Interviewer: What surface does the binder cover?

Designer: Hydrophobic strands bordered by helices and loops, on the large ribosomal subunit protein uL30-like ferredoxin-like fold domain-containing protein. All structures and outcomes here are computed predictions, untested by experiment.

Interviewer: The target is: MYRTEIRMARMPRKAGNFYVPAEPKLAFVIRIRGISGVSPEVRKVLQLLCLCQIFNGTFVKLNKASVNTLRTAESYITWGNPNLKSVKELIYKRGYGKINKQIALTDNALIVPSLGKYGIICMEDLIHEIYTIGKCFKEANNFLWPFKLSIFTKR

The starting minibinder, our initial baseline, is: DSDRAIISIIQNIQVNLILRMPELSDEVDPEEAERLVREYADHRQDFIEAVRRGDREGARRALREIIEVLRRELDLIREAERRREARQ

Computed backbone of the complex, before any changes:
Amino acid sequence: MYRTEIRMARMPRKAGNFYVPAEPKLAFVIRIRGISGVSPEVRKVLQLLCLCQIFNGTFVKLNKASVNTLRTAESYITWGNPNLKSVKELIYKRGYGKINKQIALTDNALIVPSLGKYGIICMEDLIHEIYTIGKCFKEANNFLWPFKLSIFTKR
Amino acid sequence: DSDRAIISIIQNIQVNLILRMPELSDEVDPEEAERLVREYADHRQDFIEAVRRGDREGARRALREIIEVLRRELDLIREAERRREARQ
């Protein structure tokens, strides 16, 4: 199959795509250091990511801009590509929504008012949108409250 | 370059190890888990700084320490899994 030659012939304007790294990937970003005296630049990044405590985590779509942002706070975080099982468990077991306040996502009715207009009406829709980095990834991800991962901090 | 690729690999391993710890919350000692993650962060910073200053031996030593911490985290998880299975 001549998929490569077809792309080259049909996409001369997309020479940049040919030289650009692979498509955006999903990352899960975890804060691993709680340190006083954080520089203003790093503090802004941690605030943007809503990583207020050690072992808080959030999903991020990786691209050139977001990778540069993550590298600014690199000493305080770690990130990697979560598999589907991890995404499911995070959202099902630790998922909270921004519904005026932090509310556990215990049923689908909690999702519809905030995300129904994006076609996200159940937990599986939310998981799918996050995992596949769908068109409404930003809206779905912003709906989620930052994850609290540490059993240490629960007390 | 190859140093950024190494950082990416160790970060991916670390994230996946951390994501296993809440699943084993009753079997994992939270203080030991946090201590290991802090050790990882310190050694990774040593690696980044060694690379920045061109200290290849320092970078190699820091990477060795990172790998050792990740191995200890995996051992912690494996022991916790054995404890859970023993309770069933």

Consider tryptophan in place of both Val15 and Ser25 in the binder's first helix. Does binding rise, fall or hold?

Designer: It falls sharply in the prediction. Val15 rests on the target's Ile30 and Thr78 through Gly80. Trp15 spreads further, while binder Asn12 loses its hydrogen bond to the target backbone, suggesting crowding. Trp25 leans on target Ile151 and may share the blame.

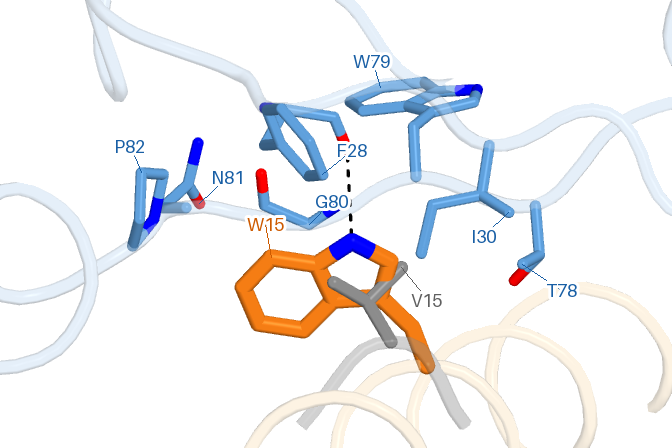
Tryptophan in place of Val15 near target Ile30 and Trp79, with the old side chain gray, the new orange and target residues blue. Here and below, any dashes link polar atoms that lie close in one sampled model; the text goes by what most predictions agree on, which may be fewer bonds.

Interviewer: Rate tyrosine in place of Arg4, with threonine in place of Val15.

Designer: Null for predicted affinity. Tyr4 trades a salt bridge with target Glu74 for a hydrogen bond to target Arg71. Threonine, shaped like valine, fits the same spot and adds hydrogen bonds.

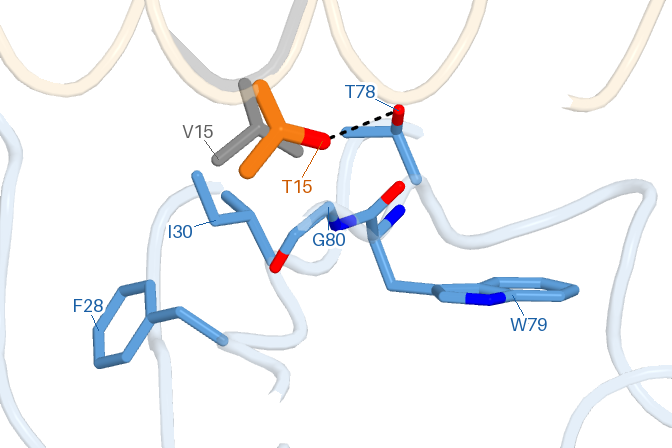
Threonine in place of Val15, with target Thr78, Trp79 and Gly80.

Interviewer: Does leucine in place of Pro30, with methionine in place of Glu31, improve on the baseline?

Designer: No, predicted binding is on a par. In the second helix, position 30 swaps target Phe152 for Ile151, another hydrophobic partner. Position 31 makes no lasting contact either way.

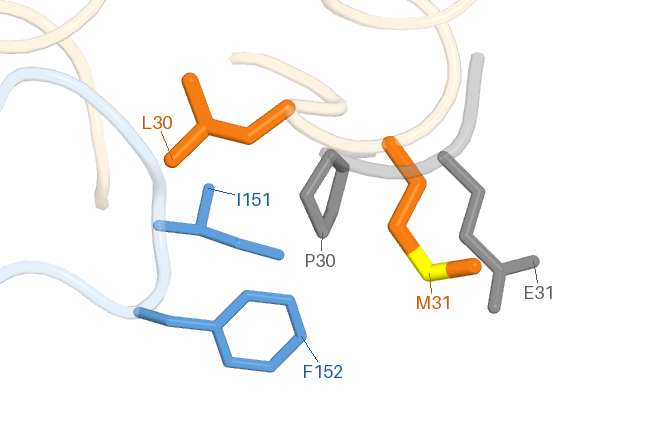
Leucine and methionine in place of Pro30 and Glu31, with target Ile151 and Phe152.

Interviewer: What is expected of lysine in place of Glu23, with asparagine in place of Val37?

Designer: Much diminished predicted binding. Lys23 turns repulsion from target Glu89 into a salt bridge, but Asn37 keeps only Phe55 of valine's target partners, losing Ile32. A polar amide probably suits that greasy patch poorly, though neither mutation appears alone.

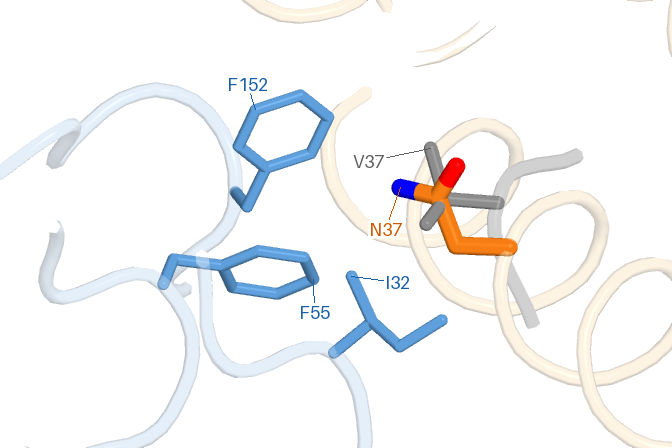
Asparagine in place of Val37, with target Ile32, Phe55 and Phe152.

Interviewer: Consider leucine in place of Ile18, with alanine in place of Glu31.

Designer: Modelled binding is preserved. Leu18 stays on target Ile30 and exchanges Phe55 for Phe152. Ala31 stays clear of the target.

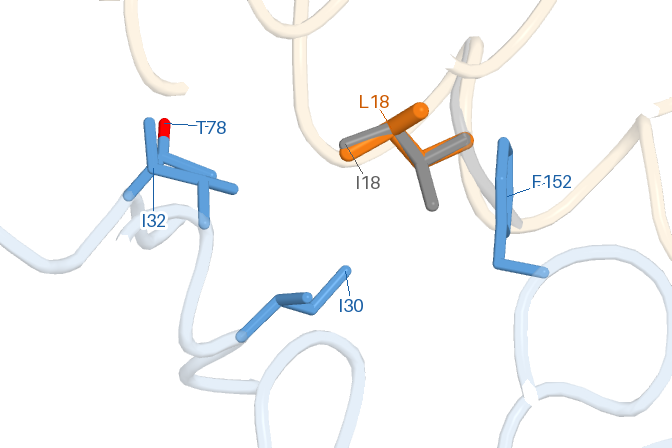
Leucine in place of Ile18 near target Ile30 and Phe152, with the old binder overlaid on the new pose.

Interviewer: How does phenylalanine in place of Ile18 rate, with aspartate in place of Glu31?

Designer: Most likely null, as modelled. The ring retains target Ile30 and Phe55 and reaches Leu149, so there seems to be room. Asp31 only grazes target Phe152.

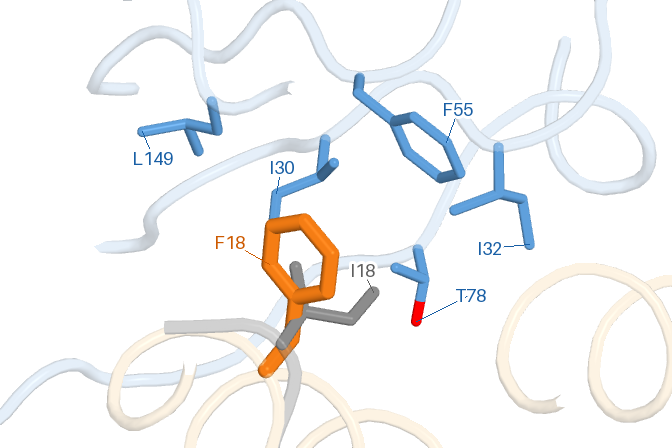
Phenylalanine in place of Ile18, with target Ile30, Phe55 and Leu149.

Interviewer: Is binding improved by glutamate in place of Ser25, with lysine in place of Glu34?

Designer: Yes, predicted binding improves, and this becomes the baseline. Ser25 hardly reached the target, whereas the longer, acidic Glu25 forms a salt bridge with its Arg94 and a hydrogen bond with Ser150. Lys34 keeps glutamate's contacts with target Phe55 and Phe152 and hydrogen-bonds to the latter's backbone. Binder Ile18 and Met21 also settle onto Phe152. Either mutation could be responsible.

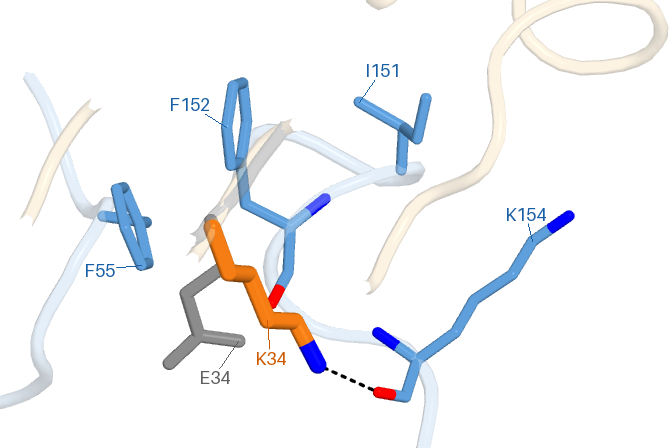
Lysine in place of Glu34 near target Phe55 and Phe152, with the old binder overlaid on the new pose.

Interviewer: What should valine in place of Ile9 do, with serine in place of Arg64?

Designer: No effect is expected. Both shorter side chains let go of the target's N-terminal stretch, where Ile9 brushed Ile6 and Arg64, in the binder's third helix, lay against Glu5.

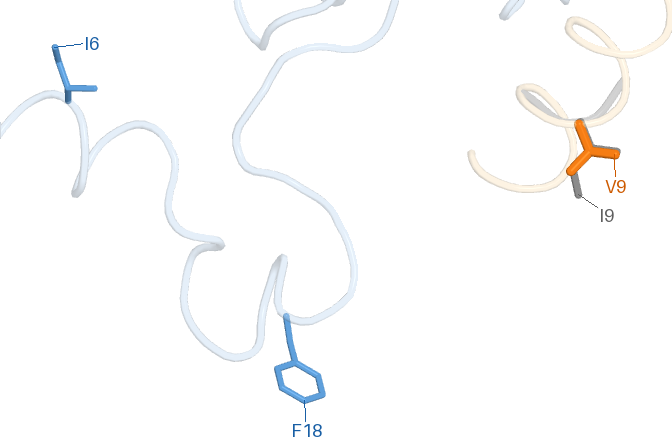
Valine in place of Ile9, with target Ile6 and Phe18.

Interviewer: Consider valine in place of both Ile6 and Arg64.

Designer: Predicted binding holds. Contacts with target Tyr2 and Glu5 disappear, so these probably contribute little.

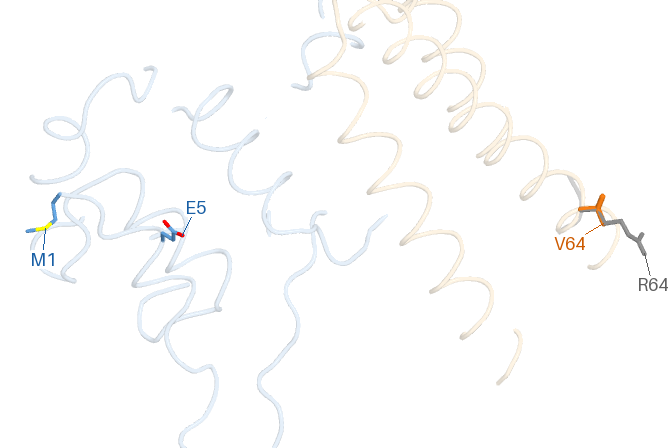
Valine in place of Arg64, with target Met1 and Glu5.

Interviewer: Rate phenylalanine in place of Ile67, with tyrosine in place of Leu74.

Designer: Null in the prediction. Along that same target stretch, Phe67 keeps Ala9 and trades Glu5 for Ile6, while Tyr74 moves from Met11 to Pro12 and Ala15. Extra bulk brings no evident gain.

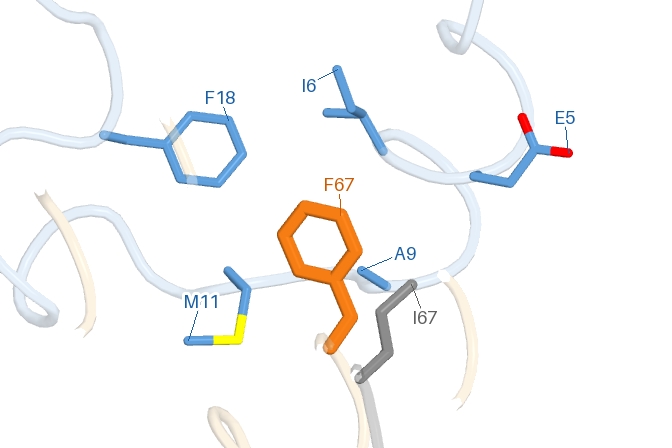
Phenylalanine in place of Ile67, with target Glu5, Ile6 and Ala9.

Interviewer: Does glutamine in place of Asn16, with histidine in place of Arg44, beat the baseline?

Designer: No, predicted binding declines steeply, and the binder shifts. Arg44 hydrogen-bonds to target Thr78 and the backbone of Glu74 and Ile77, while the shorter histidine merely rests on Ile32 and Thr78. Gln16 leaves the target's Asn81 backbone for Lys85 and Ser86. The lost backbone bonds, from either position, may have fixed the binder's orientation.

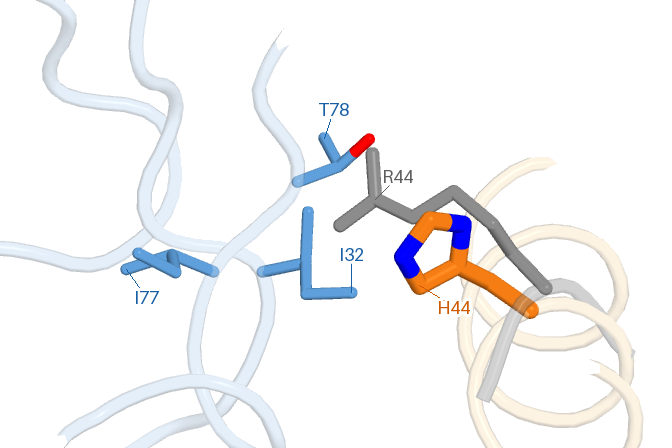
Histidine in place of Arg44 near target Ile77 and Thr78, with the old binder overlaid on the new pose.

Interviewer: What is the expected effect of valine in place of Ile18, with isoleucine in place of Val37?

Designer: Essentially none is predicted. Both remain branched and hydrophobic and keep their target partners: Ile30 and Phe152 for position 18, and Ile32, Phe55 and Phe152 for position 37.

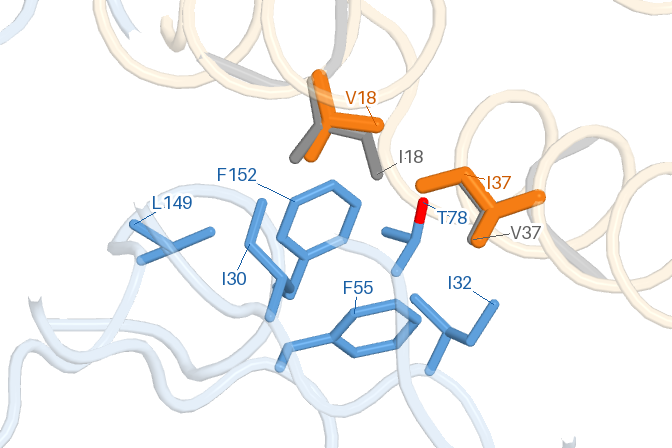
Valine in place of Ile18 and isoleucine in place of Val37, with target Ile30, Ile32, Phe55 and Phe152.

Interviewer: Consider tyrosine in place of Ile18, with asparagine in place of Arg60.

Designer: Computed binding stays level. Tyr18 adds target Thr78 to isoleucine's contacts, but binder Tyr40 loses its hydrogen bond there, perhaps cancelling any gain. Position 60 releases target Met1.

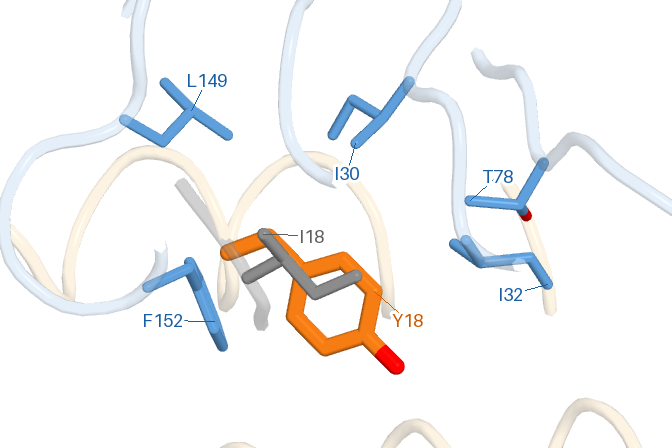
Tyrosine in place of Ile18, with target Ile30, Thr78 and Phe152.

Interviewer: How do you rate tryptophan in place of Ala41, with leucine in place of Ile67?

Designer: Probably null for predicted affinity. Trp41 keeps alanine's target neighbours, Ile32 and Arg33, and hydrogen-bonds to the Ser75 backbone. However, binder Ile48 loses target Glu74, and position 67 leaves the N-terminal stretch.

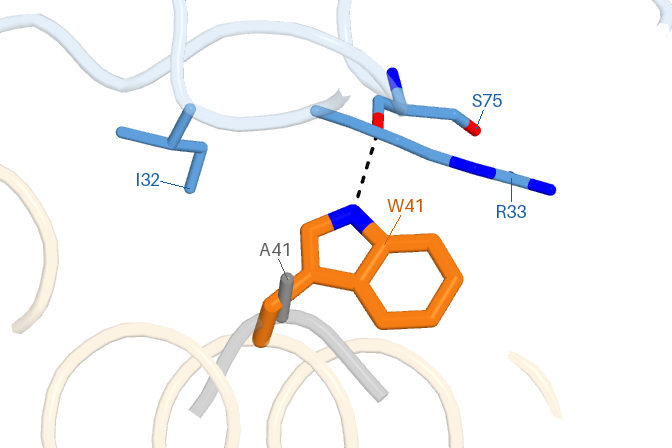
Tryptophan in place of Ala41, with target Ile32, Arg33 and Ser75.

Interviewer: Does methionine in place of Ile18, with valine in place of Pro22, improve binding?

Designer: Yes, in the prediction, and both are kept. Flexible Met18 adds target Ile32 and Phe55 to Ile30 and Phe152. Val22 retains the backbone hydrogen bond to target Arg94 and trades Ile151 for packing against Arg94, Leu149 and Phe152. Removing proline may also steady the helix. The credit cannot be divided.

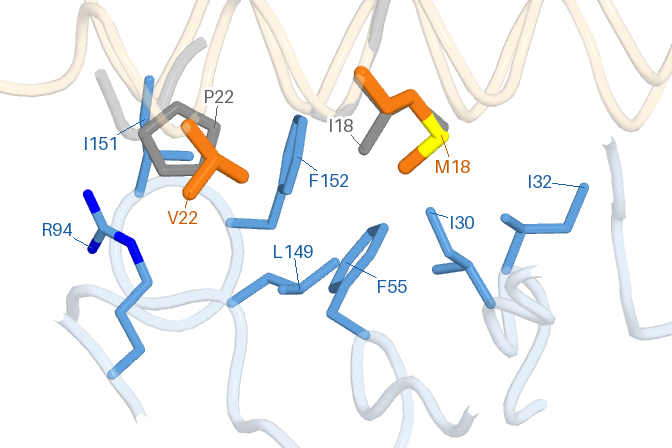
Methionine in place of Ile18 and valine in place of Pro22, with target Ile30, Phe55, Arg94 and Phe152.

Interviewer: Which design is best overall?

Designer: That one, carrying Met18, Val22, Glu25 and Lys34, with a confidently predicted interface: DSDRAIISIIQNIQVNLMLRMVELEDEVDPEEAKRLVREYADHRQDFIEAVRRGDREGARRALREIIEVLRRELDLIREAERRREARQ

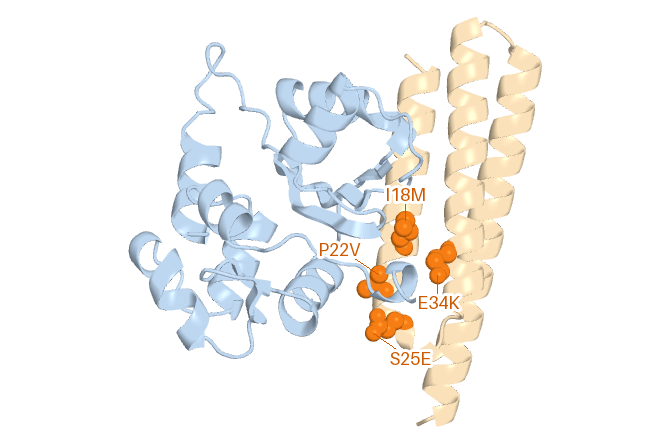
The final complex, target pale blue and binder pale orange, with side chains differing from the start as orange spheres.

Interviewer: What does this target want from a binder?

Designer: The predictions favor hydrophobic side chains at binder positions 18, 22 and 37, covering the target's Ile30, Ile32, Phe55, Leu149 and Phe152. Position 18 accepts many shapes, while 15 seems to need something compact. Around that core, they favor binder Glu25 facing target Arg94, Lys34 beside target Phe152, and Asn12, Asn16 and Arg44 bonding to the target backbone.

They disfavor tryptophans at 15 and 25, Lys23 with Asn37, and Gln16 with His44, each judged only as a pair. Mutations facing the target's N-terminal stretch make little predicted difference.